The target is a MerR family transcriptional regulator from Rhodobacterales, possibly just one domain of the protein. Its site is mostly helical, with a mixture of acidic, basic and nonpolar side chains, and the binder is a nanobody of 112 residues.

Target sequence: MSRYYSEEQLINAISRLTRQRLTRYLEHDFITPAHSEHGPRYGMADLTRLELICDLSDQFDLQDDAMGVVLSLIDQLHGVRAELRALMQVIDAQPDPQRRQIIAALKSRLG

Starting nanobody: EVQLVESGGGLVQAGGSLRLSCVASGIFLDFIATAWYRQPPGNERDWVATITLLGTYYADSVKGRFTVSRDNAKNTLYLQMNSLEPEDTATYYCWDYFDQIWGQGTLVTVSS

Residues are numbered sequentially along each chain, without an antibody numbering scheme. At the start, the nanobody's CDR2 lies against the target's Glu51 to Phe60, while CDR3 reaches from the target's Met44 to Arg49 across to its Ile74 to Arg85. Framework residues add packing around the target's Met44. Every structure and outcome here is computed, so effects on binding are informed guesses that no experiment has checked.

The first candidate changes the nanobody's Gly55 to Ser, in CDR2, and ranks better than the start. The glycine only grazes the target's Asp55 and Gln59, whereas the serine hydrogen-bonds to Asp55 through both backbone and side chain. A small hydroxyl is a natural partner for a carboxylate, which probably explains the gain. This becomes the working design.

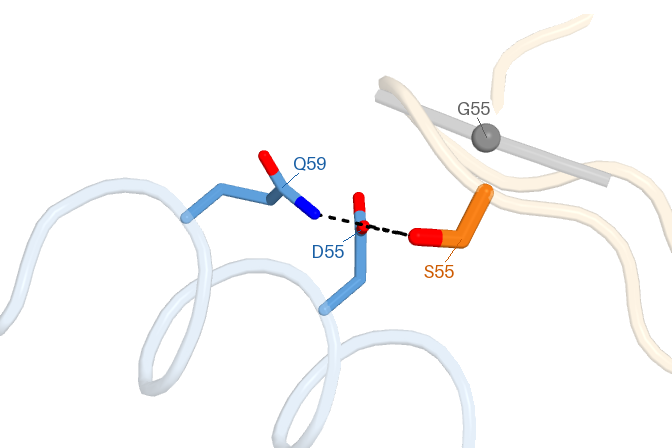
Gly55 to Ser beside the target's Asp55 and Gln59, with the old side chain gray, the new one orange and target residues blue. Throughout, dashed lines are the polar contacts of just the one model drawn; the text goes by what most predictions agree on, which may be fewer bonds.

In CDR3, Tyr97 to Arg is predicted to be severely damaging. The tyrosine rests on the target's Ala45, Thr48 and Arg49 and hydrogen-bonds to Arg49. With arginine, the nanobody cannot be placed with any confidence, so there are no new contacts to read. Losing the ring and bringing a positive charge up to Arg49 are both plausible causes.

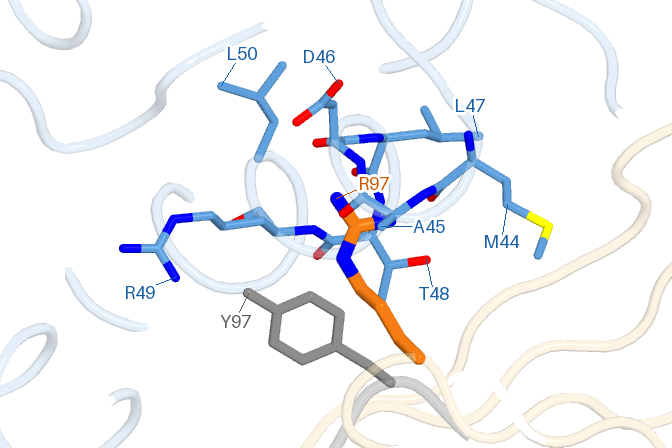
Tyr97 to Arg, laid onto the earlier design's pose, with the target's Met44 to Leu50.

Tyr58 to Arg, in CDR2, is predicted to be tolerated, with essentially no change in rank. Either side chain merely brushes the target's Ala13, so the position seems too peripheral to matter much. The working design keeps its tyrosine.

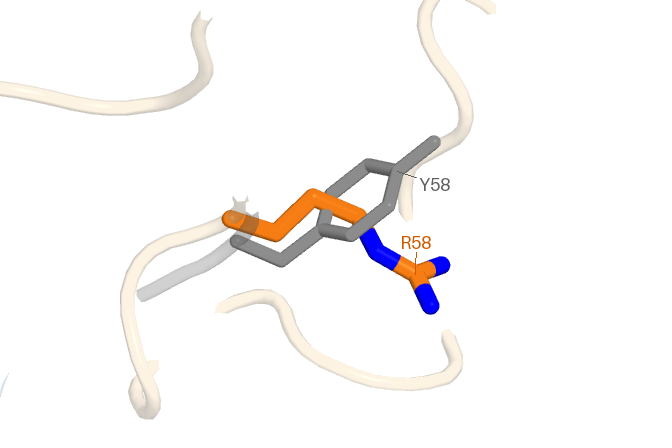
Tyr58 to Arg, with no target residue near enough to be drawn.

Changing CDR1's Thr34 to Asn leaves the ranking about where it was. Neither residue makes a lasting contact with the target. Other contacts shift, with the nanobody's Ile27 losing a backbone hydrogen bond to the target's Arg81, but there is no net benefit and the edit is not kept.

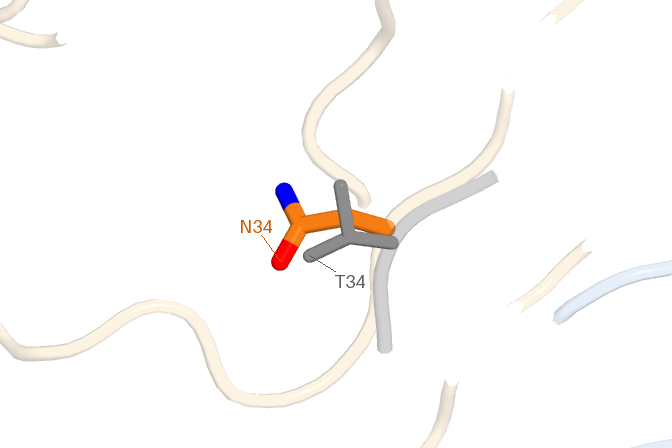
Thr34 to Asn, with no target residue within drawing range.

The candidate with CDR2's Tyr57 to Arg ranks far worse. The tyrosine packs against the target's Ile14 and Glu51 and hydrogen-bonds to the backbone of Glu51. Arginine still touches Glu51 and finds a hydrogen bond to the target's Ser15, but it leaves Ile14 and sits close to the target's Arg16, where repulsion is likely. The nanobody's Thr50 also loses its hydrogen bond to Glu51.

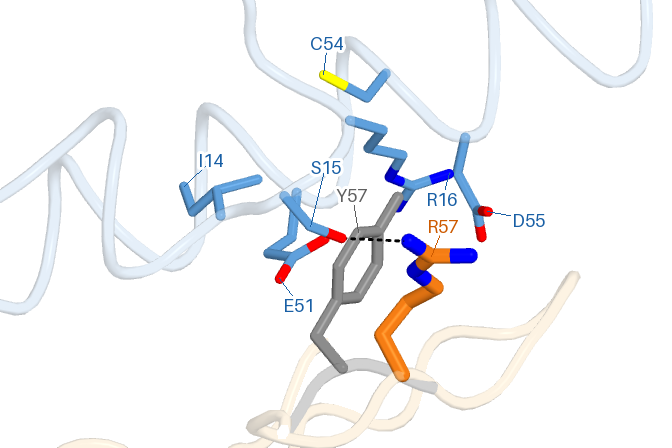
Tyr57 to Arg among the target's Ile14, Ser15, Arg16, Glu51, Cys54 and Asp55.

Back in CDR3, Tyr97 to Lys is expected to hurt badly. As with arginine, no dependable pose emerges to replace the tyrosine's fit against the target's Ala45, Thr48 and Arg49. A flexible cation appears to be a poor substitute here, though the two edits cannot separate the cost of the charge from that of the missing ring.

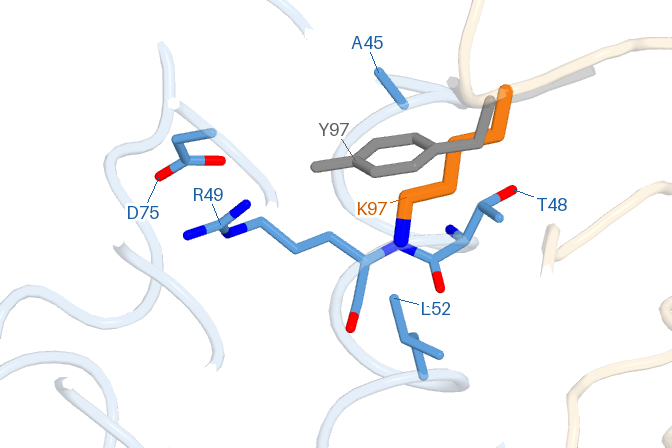
Tyr97 to Lys, overlaid on the earlier design's pose, with the target's Ala45, Thr48, Arg49, Leu52 and Asp75.

Thr50 to Arg, in CDR2, is expected to reduce affinity sharply. The threonine both packs on and hydrogen-bonds to the target's Glu51. One might imagine arginine making a salt bridge there, but the complex no longer settles into a credible arrangement. Presumably the long side chain lacks room where threonine already reaches its partner.

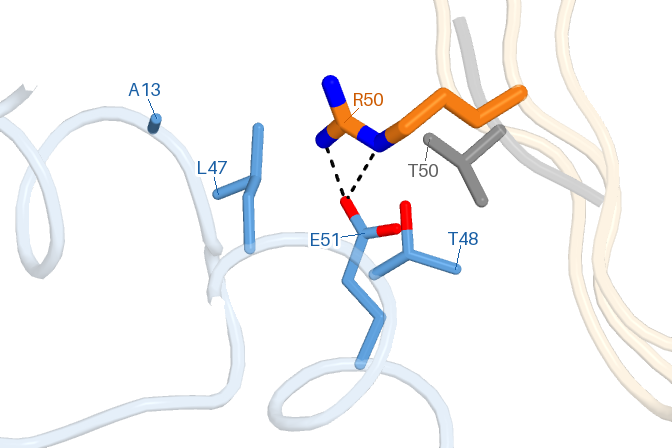
Thr50 to Arg near the target's Ala13, Leu47, Thr48 and Glu51.

With the nanobody's Tyr57 to Gly, the candidate ranks worse. The packing on the target's Ile14 and the hydrogen bond to its Glu51 backbone vanish, leaving only a faint touch on Glu51. The nanobody's Trp47 and Thr50 lose packing and a hydrogen bond to Glu51, respectively, suggesting that the ring also supports its neighbors.

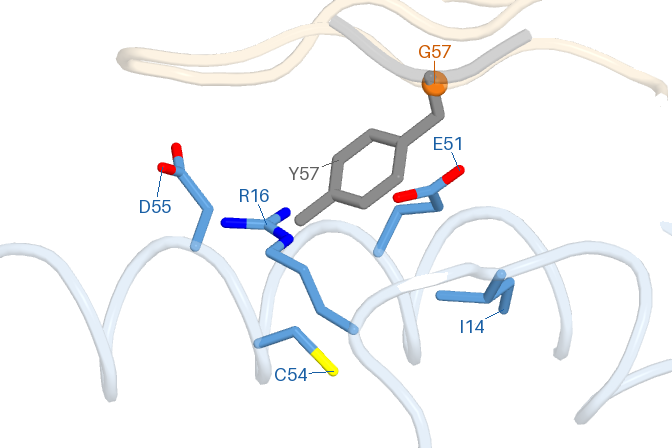
Tyr57 to Gly with the target's Ile14, Arg16, Glu51, Cys54 and Asp55.

Thr52 to Val, in CDR2, is predicted to be roughly neutral. Valine gives up the threonine's hydrogen bond to the target's Asp55, keeps the packing on Glu51 and Asp55, and adds the target's Leu52. The nanobody's Leu53 gains packing too. The two side chains are nearly the same shape, and the extra nonpolar contact may offset the lost bond. Threonine stays.

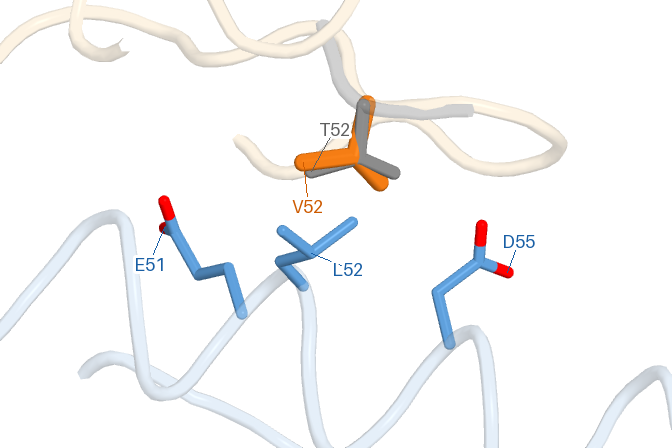
Thr52 to Val against the target's Glu51, Leu52 and Asp55.

Further along CDR2, Leu54 to Gly ranks better. The leucine lies on the target's Gln59 and Phe60, and glycine surrenders that packing while keeping the backbone hydrogen bond to the target's Asp55. The contacts alone do not explain the gain, although glycine may let the loop turn with less strain. The edit joins Ser55 in the working design.

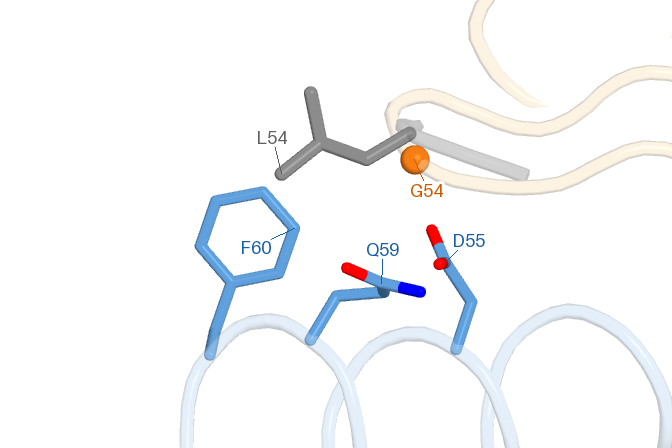
Leu54 to Gly beside the target's Asp55, Gln59 and Phe60.

The nanobody's Tyr57 to Leu is expected to hurt. Leucine keeps the packing on the target's Ile14 and Glu51 and adds Ala13, but it cannot supply the tyrosine's hydrogen bond to the Glu51 backbone. The nanobody's Thr50 again loses its bond to Glu51, and its Ser55 trades a side-chain bond to the target's Asp55 for one to Glu51. Nonpolar bulk alone seems insufficient.

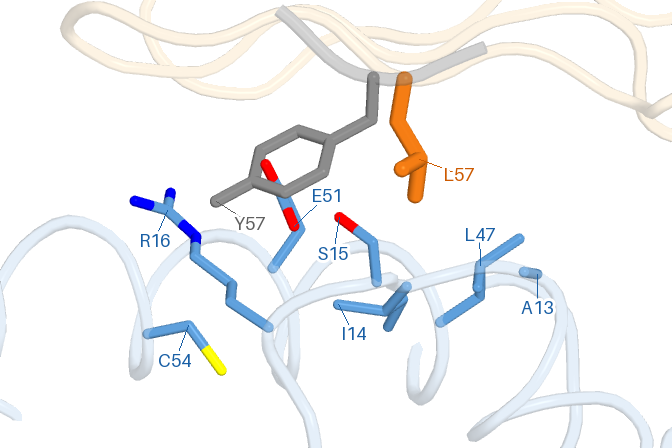
Tyr57 to Leu with the target's Ala13 to Arg16, Leu47, Glu51 and Cys54.

In CDR3, Phe98 to Leu is predicted to be advantageous. Both residues pack on the target's Leu77 and Arg81 and make a backbone hydrogen bond to its His78, but leucine exchanges contact with Ile74 for packing on His78. The smaller side chain may seat more comfortably against this helix. Elsewhere, the nanobody's Ile32 reaches the target's Leu52 and its Tyr57 gains a bond to the target's Asp55 backbone, while its Asp46 loses a salt bridge to the target's Arg3. Leu98 is carried forward.

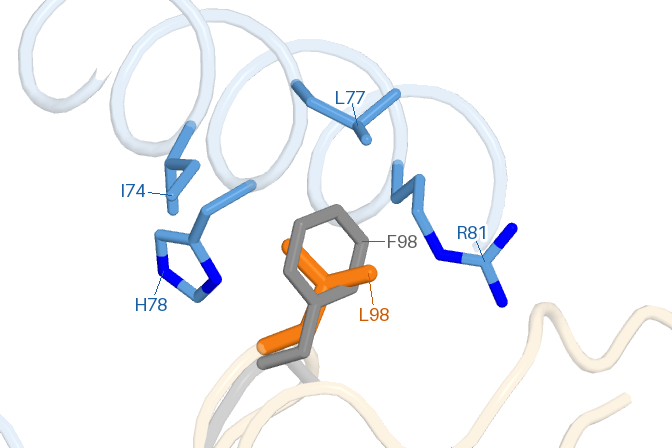
Phe98 to Leu among the target's Ile74, Leu77, His78 and Arg81.

Repeated on this working design, the nanobody's Tyr57 to Arg again ranks far worse. The tyrosine now bonds to the target's backbone at both Glu51 and Asp55, and arginine forfeits those bonds along with the Ile14 packing. As before, it bonds to the target's Ser15 and approaches the like charge of Arg16, and the nanobody's Thr50 loses its hydrogen bond to Glu51.

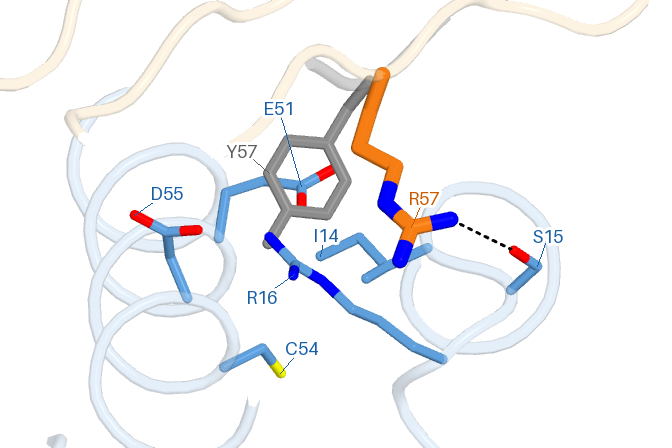
Tyr57 to Arg with the target's Ile14 to Arg16, Glu51, Cys54 and Asp55.

Asp99 to Tyr, in CDR3, is expected to reduce affinity. The aspartate forms salt bridges with the target's Arg81 and Arg85, while tyrosine only packs on Arg81. The nanobody's Leu29 also comes away from the target's Leu77 and Arg81. New contacts elsewhere apparently cannot make up for removing a negative charge from this basic patch.

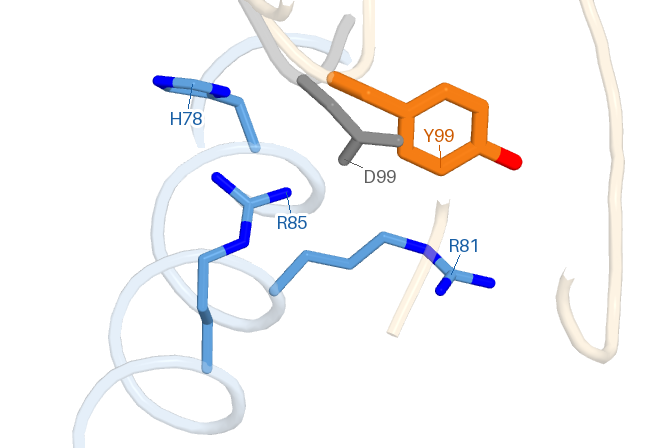
Asp99 to Tyr beside the target's His78, Arg81 and Arg85.

For CDR2's Thr52 to Ile, the predicted damage is large. Isoleucine packs on the target's Glu51, Leu52 and Asp55, as threonine now does, without the hydrogen bond to Asp55. Valine lacked that bond at little cost on an earlier working design, so size is the likelier culprit. Consistent with a displaced loop, the nanobody's Leu53 and Gly54 both lose their backbone bonds to Asp55.

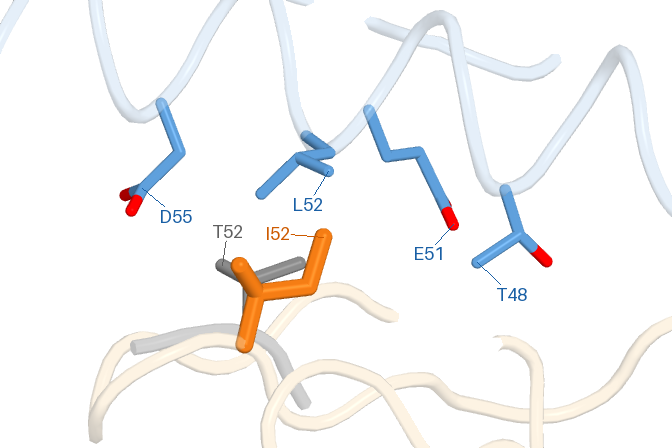
Thr52 to Ile with the target's Thr48, Glu51, Leu52 and Asp55.

The nanobody's Thr52 to Asn ranks far worse as well. Although polar, asparagine makes no hydrogen bond to the target's Asp55, and of the threonine's packing partners it retains only the target's Leu52. The nanobody's Leu53 loses its backbone bond to Asp55. Taken with valine and isoleucine, this suggests that a compact, branched shape matters more here than polarity.

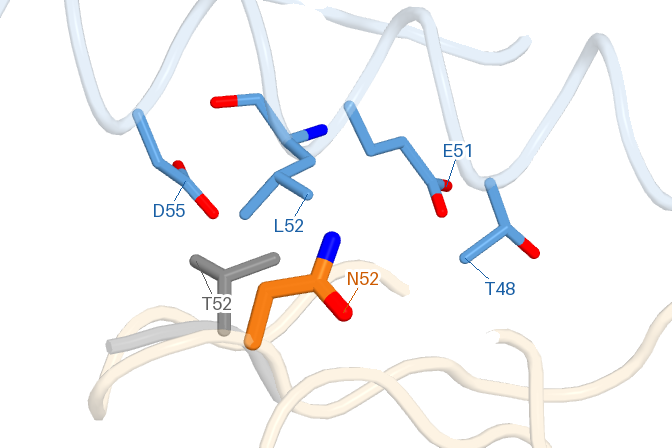
Thr52 to Asn near the target's Thr48, Glu51, Leu52 and Asp55.

The best design overall combines Gly55 to Ser, Leu54 to Gly and Phe98 to Leu. It ranks far better than the start, and its interface is predicted with confidence.

Final nanobody: EVQLVESGGGLVQAGGSLRLSCVASGIFLDFIATAWYRQPPGNERDWVATITLGSTYYADSVKGRFTVSRDNAKNTLYLQMNSLEPEDTATYYCWDYLDQIWGQGTLVTVSS

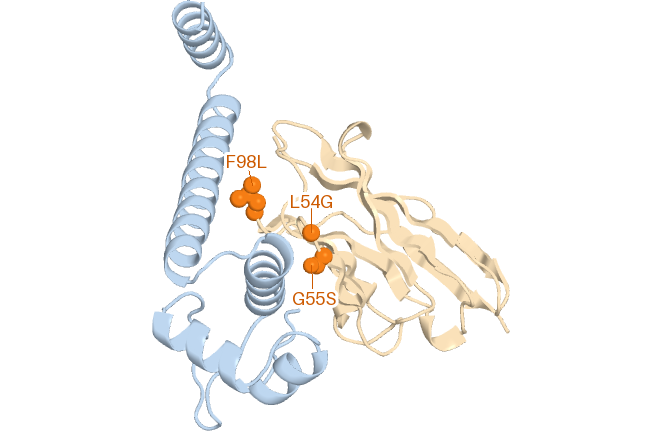
The whole final complex, with the target pale blue, the nanobody pale orange and side chains that differ from the start as orange spheres.

The predictions favor a CDR2 that fits closely around the target's Glu51 and Asp55. On the nanobody, that means threonine at 50, threonine or perhaps valine at 52, and glycine at 54 followed by serine at 55, with the backbone of 53 to 55 bonding to the target's Asp55. Position 57 does best with tyrosine, which offers both packing and hydrogen bonding. In CDR3, the predictions favor Tyr97 against the target's Ala45, Thr48 and Arg49, a medium-sized nonpolar Leu98 against its Leu77 and His78, and an acidic Asp99 facing its Arg81 and Arg85. The nanobody's Tyr37, Trp47, Trp95 and Trp102 add aromatic packing, though they go untested, and the edits at 34 and 58 make little difference.

The changes to avoid, by these predictions, are arginine at the nanobody's 50 or 57, either arginine or lysine at 97, glycine or leucine in place of Tyr57, isoleucine or asparagine at 52, and trading the charge at 99 for a ring.